Editing a minibinder against the C-lysozyme inhibitor from Paracoccus

The target, the Paracoccus C-lysozyme inhibitor or a domain of it: MNTRFCALIALVLSLPATSFAQSEKTEPSLADLTEDKKMQAAFDDMAGEVELPDWVKSKAVTSPGQRVSFDGKEYLAMTGCEQHQCGAHKIAVLYDEQSGTMYGLLTAGDEESGSETLTWLNIGGGPESIDGKTLLFAAVTGSIENHPEDFQYAQ

The starting binder, 89 residues long: MEEEKIKFLPFDDPESVIEEAEKLLKEFKEVIKKIGDPRKRRIAKINLDHVKYIFDPAKEAIEKGQPVDLEQASAELSLIKFLLEERFR

The two are predicted to dock like this:
């Protein structure tokens, strides 16, 4: 009449599902223009007949892209600059991978004149473009890369 | 394609960066009060935050005797000022 403990303590070592940094993937970047045909097509459609500097497609210093929301859509913000000229010669794009739409801002500084030329690509001046131009500006200045969580615009 | 030309703000010292950033913070705060359209108001707040991302680190660097990147500050504040004058005034 004496109770015996079932000595069945199966110690199940449940390893937490390691969030192996969700496969540690580097986001796409403008360096992918050399091999990503879909991105190339979107970039070329963005540029249209605008003659862009050669460094943009072949010699840009790039960073991994950052996800941002704009007008109810997610975009990949990607940047590049000309090696040795990164203070003056920059590009930023917003890329909608689903539609193939890309918007761009190319900056070219002229130290002698103390001025900078902004070239807006595939994005107009109307009220509907205000979010896109602001995001392109935040991208080209490095603000999105430095503070990616601050540039998520809910619908 | 659109092209625009802007003039860089000349900064000779970190204190001039702070002075311009404070001016821009004040101007964006005044503009934000006048904006009725929620989308446009949100965008003005984003530009205000860009100024803060320059102002706060620059102020901390000055307090700690650390350098401020005057060229980067000139590029960023000049673009922000241009947008303020062309889009929000």
């Amino acid at each position: 009449m004496n109770t015996r403990f079932c000595a069945l303590i199966a110690l199940v070592l449940s390893l937490p599902a390691t969030s192996f940094a969700q496969s540690e993937k580097t986001e796409p970047s403008l360096a992918d223009l050399t091999e990503d045909k879909k991105m190339q097509a979107a970039f070329d459609d963005m540029a249209g007949e605008v003659e862009l500097p050669d460094w943009v497609k072949s010699k840009a210093v790039t960073s991994p892209g950052q996800r941002v929301s704009f007008d109810g859509k997610e975009y990949l913000a990607m940047t590049g600059c000309e090696q040795h000229q990164c203070g003056a010669h920059k590009i930023a794009v917003l890329y909608d991978e689903q539609s193939g739409t890309m918007y761009g801002l190319l900056t070219a500084g002229d130290e002698e004149s103390g001025s900078e030329t902004l070239t807006w690509l595939n994005i107009g001046g109307g009220p509907e473009s205000i979010d896109g131009k602001t995001l392109l500006f935040a991208a080209v200045t490095g603000s999105i890369e430095n503070h990616p969580e601050d540039f998520q615009y809910a619908q | 394609m659109e092209e625009e030309k802007i003039k860089f703000l000349p900064f000779d010292d970190p204190e001039s960066v702070i002075e311009e950033a404070e001016k821009l913070l004040k101007e964006f705060k005044e503009v934000i009060k006048k904006i009725g359209d929620p989308r446009k108001r949100r965008i003005a707040k984003i530009n205000l935050d860009h100024v803060k991302y320059i102002f706060d680190p620059a102020k901390e660097a000055i307090e700690k005797g650390q350098p401020v990147d005057l060229e980067q500050a000139s590029a960023e504040l000049s673009l922000i000022k241009f947008l303020l004058e062309e889009r929000f005034r």

The site on the target combines a strand, G114 to W120, with a helical surface running from I130 to D150 and the loops nearby. All structures and outcomes here come from a computer model, and none is measured. The starting binder cannot be placed on the target with confidence.

Round 1 makes E2->F and E4->P in the binder's strand and F8->L in the following loop, none of which has reliable contacts yet. Is this variant a weaker or stronger predicted partner for the target?

Result: Weaker, it appears. Its placement remains uncertain, so contacts offer no explanation, and the starting design stays.

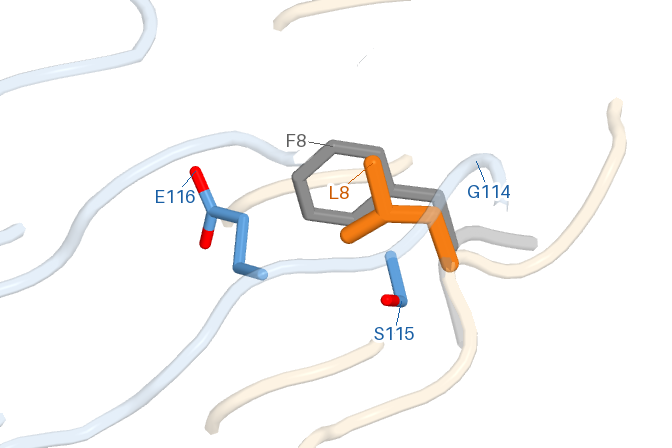
F8->L near target G114, S115 and E116, with the old side chain gray, the new one orange and target residues blue. Only one of the repeated predictions is pictured each time, with dashes for its possible hydrogen bonds; the description keeps to bonds found in a majority of the models.

Round 2 pairs F8->L with N47->S in the binder's second helix, again with no known contacts to lose. Do these edits improve predicted recognition?

Result: Yes, recognition improves, and both are carried forward. The binder now has a defined position. Its L8 forms a backbone hydrogen bond with target G114 and rests against G114 and S115, while its S47 grazes target T134. Neither edit can be credited alone.

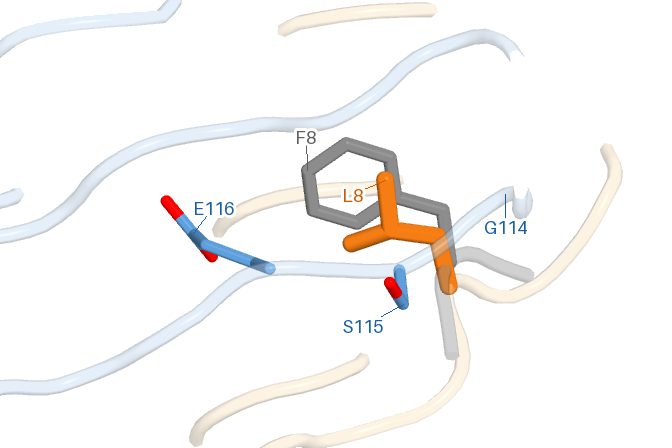
F8->L beside target G114, S115 and E116.

Round 3 tries K7->R in the strand and L79->S in the third helix. K7 only brushes target G114, while L79 lies against target L118 and F137. Is predicted binding better, worse or the same as for the best design so far?

Result: About the same, so neither edit is kept. R7 is just as peripheral, and S79 touches F137 but loses L118. Leucine may be contributing little here.

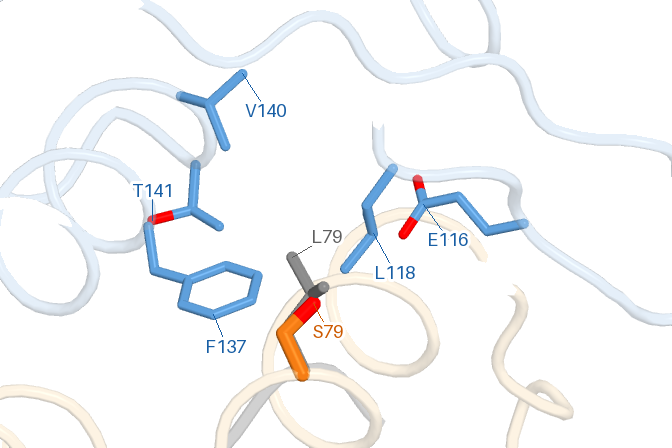
L79->S near target L118, F137 and T141.

Round 4 makes E4->A and Y53->H. E4 pairs its backbone with target L118 and hydrogen bonds to W120. Y53, in the second helix, contacts target H147, D150 and F151, with a hydrogen bond to D150. Would the model call this a step backward?

Result: No, more like standing still, and the edits are dropped. A4 loses W120 but keeps the backbone pairing, while H53 loses F151 but keeps the bond to D150. The retained bonds may be enough.

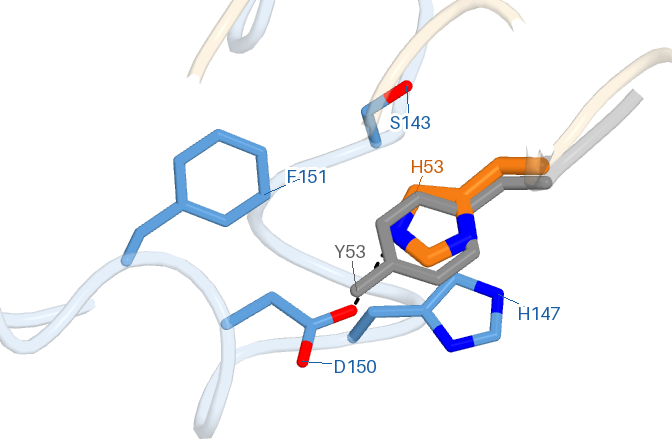
Y53->H near target H147, D150 and F151.

Round 5 combines L8->R, H50->I and Y53->E. L8 sits on target G114 and S115, H50 in the second helix hydrogen bonds to target T141 and S143, and Y53 bonds to target D150. Does predicted affinity beat the best design so far?

Result: No, it is about equal, and nothing is kept. R8 forms a salt bridge with target E116, and I50 trades hydrogen bonds for nonpolar contact with target F137, A138 and F151. E53 bonds to target H147 but brings negative charge near D150. Gains and losses may cancel.

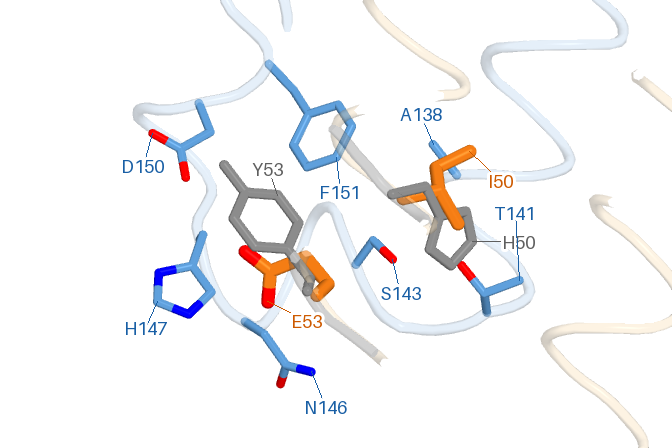
H50->I and Y53->E near target T141, H147, D150 and F151.

Round 6 tries I6->V and I46->N. I6 pairs its backbone with target E116, and I46, in the second helix, leans on target T134, F151 and Y153. Do these edits undermine the modelled binding?

Result: No, the variant keeps pace, though it is not adopted. V6 keeps the pairing and touches target L118, while N46 only skims target D150. The hydrophobic contacts of I46 seem dispensable.

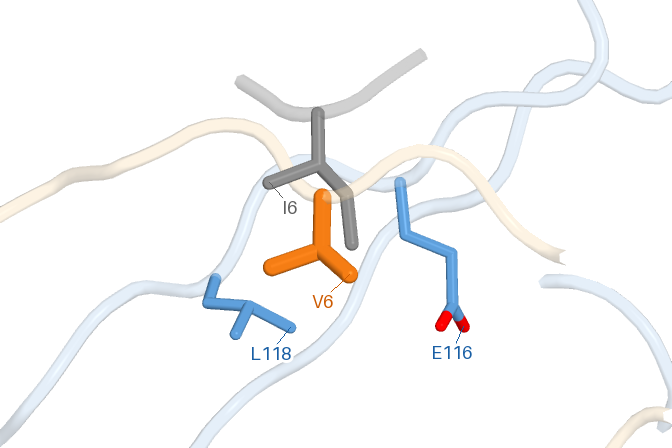
I6->V beside target E116 and L118.

Round 7 makes E2->Q, R39->E and L83->Q. E2 pairs with target W120 and forms a salt bridge with K133. R39, in the second helix, bridges to target D71 and D131, and L83, in the third, touches target F137. Is this a weaker or stronger predicted partner?

Result: Apparently neither, so the edits are set aside. Q2 keeps the backbone pairing, E39 has no lasting contact, and Q83 adds a hydrogen bond to target T134. The lost salt bridges may matter little, or the new bond may compensate.

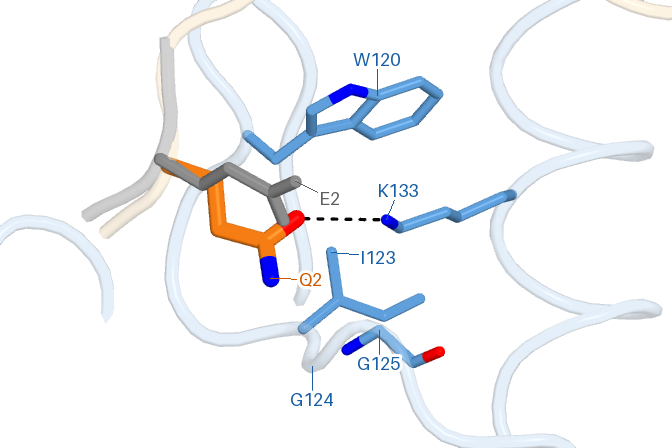
E2->Q near target W120 and K133.

Round 8 combines I6->V with L79->F and F82->W in the third helix. I6 pairs with target E116, L79 touches target L118 and F137, and F82 makes no consistent contact. Does predicted recognition improve?

Result: Yes, it improves, and all three edits are carried forward. F79 spreads across target T134, F137, A138 and T141, W82 reaches target W120, K133 and F137, and V6 touches target L118. The larger rings plausibly cover the surface around F137 more fully, though this round cannot divide the credit.

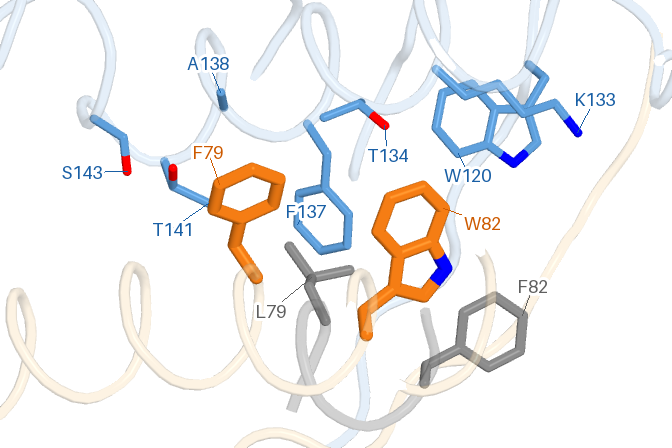
L79->F and F82->W near target W120, K133, F137 and T141.

Round 9 tries L8->Q, E76->Q and F79->L. L8 contacts target G114 and E116, E76 in the third helix grazes target T141 and S143, and F79 covers the target helix around F137. Is predicted binding better, worse or the same?

Result: Worse, and the edits are dropped. Q8 keeps its backbone bond and Q76 bonds to the backbone of T141, but L79 falls back to target L118 and F137. Reduced coverage of the helix is one possible cause.

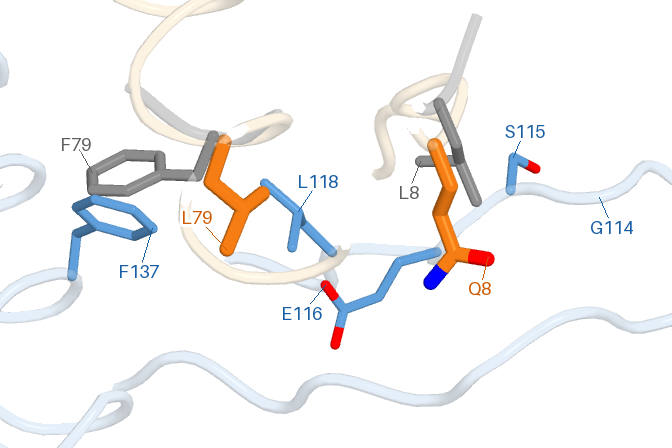
F79->L and L8->Q near target G114, L118 and F137, with the old binder laid onto the new pose.

Round 10 makes L8->K, E76->F and R87->I. L8 bonds to target G114 and E76 is near target T141. R87, late in the third helix, touches target I130, forms a salt bridge with D131 and hydrogen bonds to T134. Would this be a predicted step backward?

Result: Yes, a large one, and nothing is kept. The binder can no longer be placed reliably. Isoleucine cannot reproduce arginine's polar bonds, but any of the edits could be responsible.

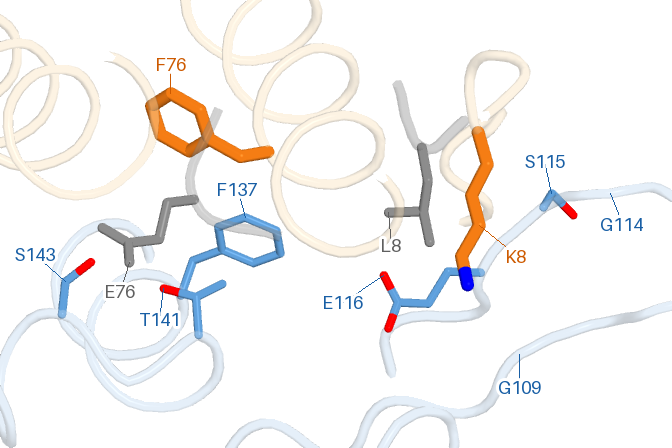
L8->K and E76->F near target G114, E116 and T141.

Round 11 makes the single edit I46->S. At this point I46 rests on target Y153. Does the edit give better predicted affinity than the best design so far?

Result: Yes, far better, and it is carried forward. S46 sits against target D150, and one helical turn away the binder's H50 gains a hydrogen bond to target H147. A small side chain may let this helix settle more favorably. Polarity alone may not suffice, since asparagine brought no gain in round 6, albeit in a different background.

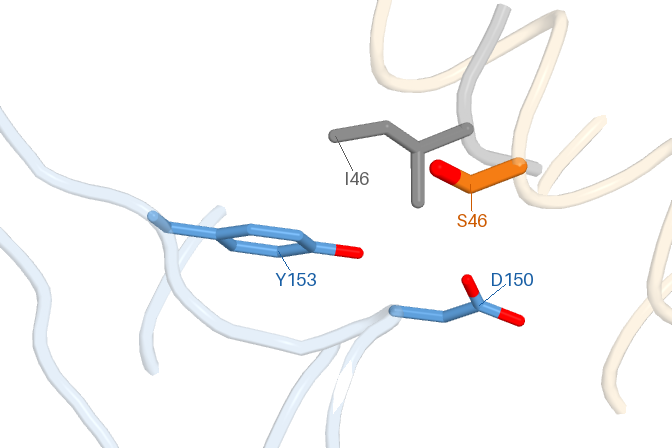
I46->S near target D150 and Y153.

Round 12 tries E3->R in the strand with E71->R and A75->G in the third helix. E3 touches target T119, E71 brushes target G87, and A75 sits on target T141. Do these edits undermine the modelled binding?

Result: Yes, severely, so they are dropped. R3 gains a hydrogen bond to T119 and R71 stays peripheral, but G75 loses T141. The binder shifts, and its S46 and H50 lose target D150 and H147. Glycine may loosen the helix, although the charge reversals could also contribute.

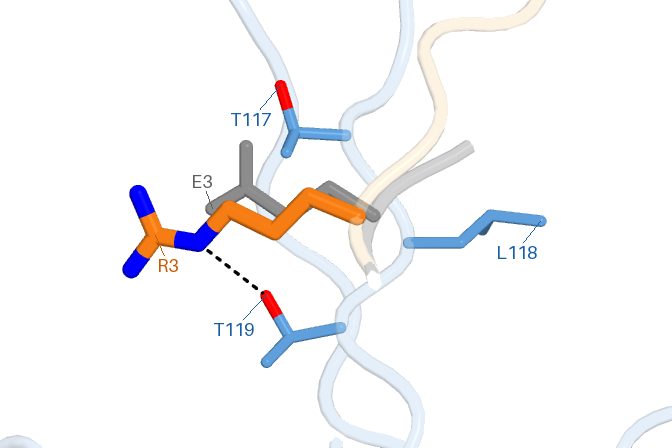
E3->R beside target T117, L118 and T119.

Round 13 shortens one side chain with E4->D. E4 pairs with and touches target L118, and hydrogen bonds to W120. Is this a weaker or stronger predicted partner?

Result: Much weaker, it appears, and E4 stays. D4 keeps the same contacts, so they do not explain the drop, though the binder's S46, A75 and F79 lose contacts elsewhere. Aspartate's poor fit to strands is a possible reason. Length alone seems unlikely, as alanine was tolerated in round 4.

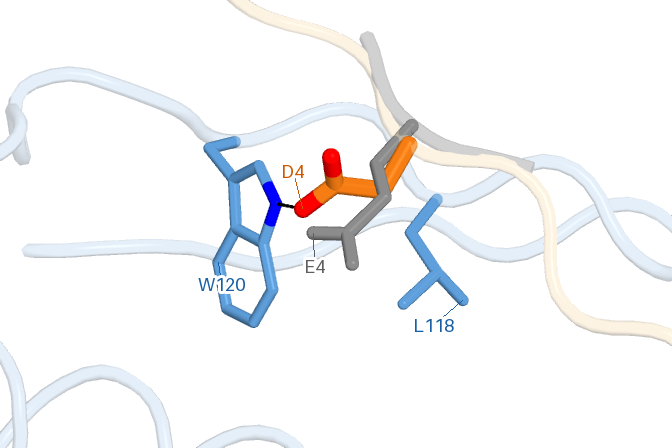
E4->D beside target L118 and W120.

Round 14 combines E4->T, A75->T and R87->Y. E4 bonds to target L118 and W120, A75 rests on target T141, and R87 bonds to target D131 and T134. Does predicted recognition improve?

Result: No, it worsens sharply, and the edits are discarded. T4 keeps its hydrogen bonds, but T75 leaves T141, Y87 retains only its contact with target I130, and the binder's H50 loses target H147. The third helix edits look the likelier culprits, though neither is isolated.

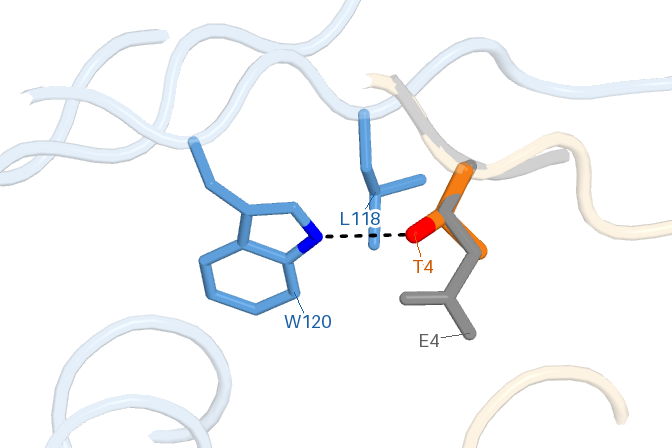
E4->T beside target L118 and W120.

Round 15 makes A75->K alone, replacing the methyl group that sits on target T141. Is predicted binding better, worse or the same?

Result: Far worse, so A75 stays. K75 still touches T141, and adds a salt bridge with target E116 and a hydrogen bond to the backbone of G87. It also comes close to the positive charge of target K90. Repulsion, or crowding where alanine fits neatly, may outweigh the new bonds.

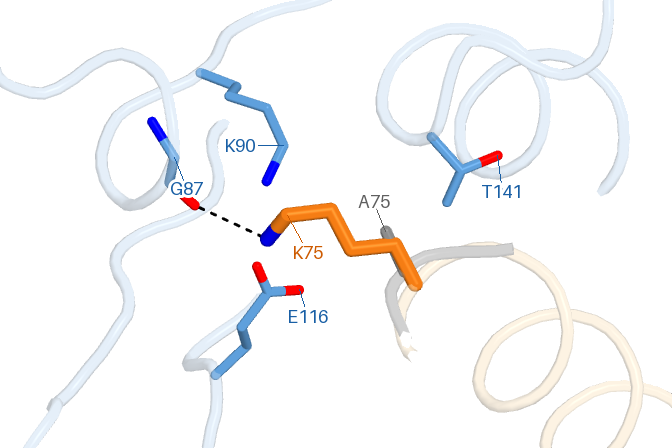
A75->K among target G87, K90, E116 and T141.

Round 16 tries L8->Y. L8 lies along target G114, S115 and E116, with its backbone bonded to G114. Would this be a step backward in the model?

Result: Yes, predicted binding worsens greatly, and L8 stays. Y8 keeps the backbone bond and touches E116, but leaves its packing against G114 and S115 for target F137. A rigid ring may suit this spot poorly, whereas flexible arginine was tolerated in round 5.

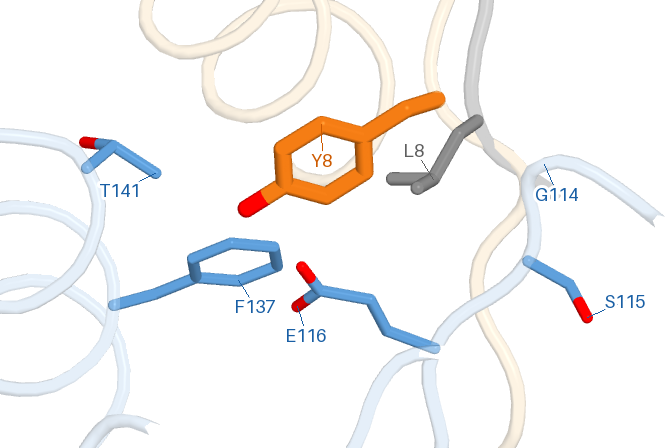
L8->Y near target G114, S115, E116 and F137.

Round 17 makes F79->L on its own. F79 now contacts target T134, F137, A138, T141 and F151. Does the edit give better predicted affinity than the best design so far?

Result: No, far poorer, so F79 stays. L79 reaches only F137 and A138. This isolates the value of phenylalanine, whose broad ring probably fills a surface that leucine cannot span.

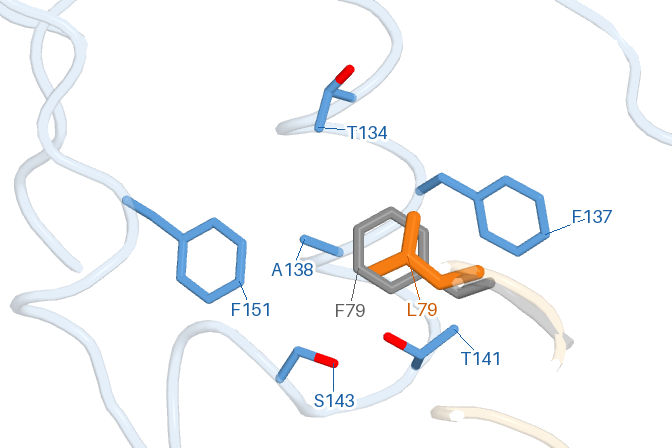
F79->L near target T134, F137, A138, T141 and F151.

The best design overall comes from round 11 and carries I6->V, F8->L, I46->S, N47->S, L79->F and F82->W. It has a confidently modelled interface and is predicted to bind far better than the start.

Its sequence is: MEEEKVKLLPFDDPESVIEEAEKLLKEFKEVIKKIGDPRKRRIAKSSLDHVKYIFDPAKEAIEKGQPVDLEQASAELSFIKWLLEERFR

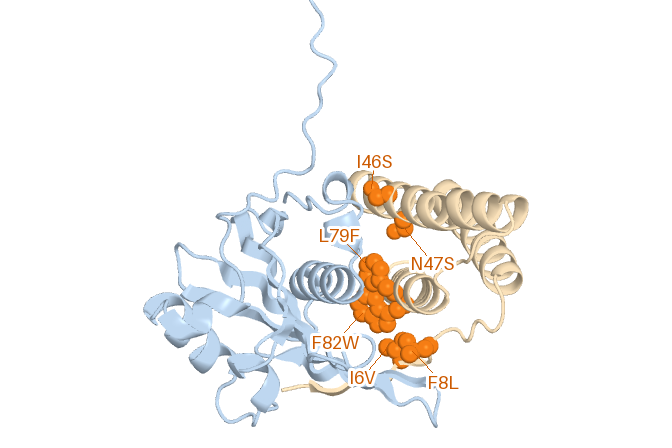
The final complex, with the target pale blue, the binder pale orange and side chains that differ from the start as orange spheres.

What does this target want? The predictions favor a binder strand that pairs with the target's, with binder positions 2, 4, 6 and 8 bonding through their backbones to target W120, L118, E116 and G114. Glutamate suits position 4 and leucine position 8, while aspartate and tyrosine, respectively, are best avoided.

Around target F137, the predictions favor aromatic cover from the binder's third helix, most clearly F79, with W82 beside it. Alanine at binder position 75 fits against target T141, and every variant replacing it fares much worse. The same holds for binder R87, which bonds to target D131 and T134, although it is never edited alone.

On the binder's second helix, the predictions favor small, polar serine at position 46 beside target D150, with H50 bonding to target H147. Extra salt bridges are no sure gain, especially when they bring a positive charge close to target K90.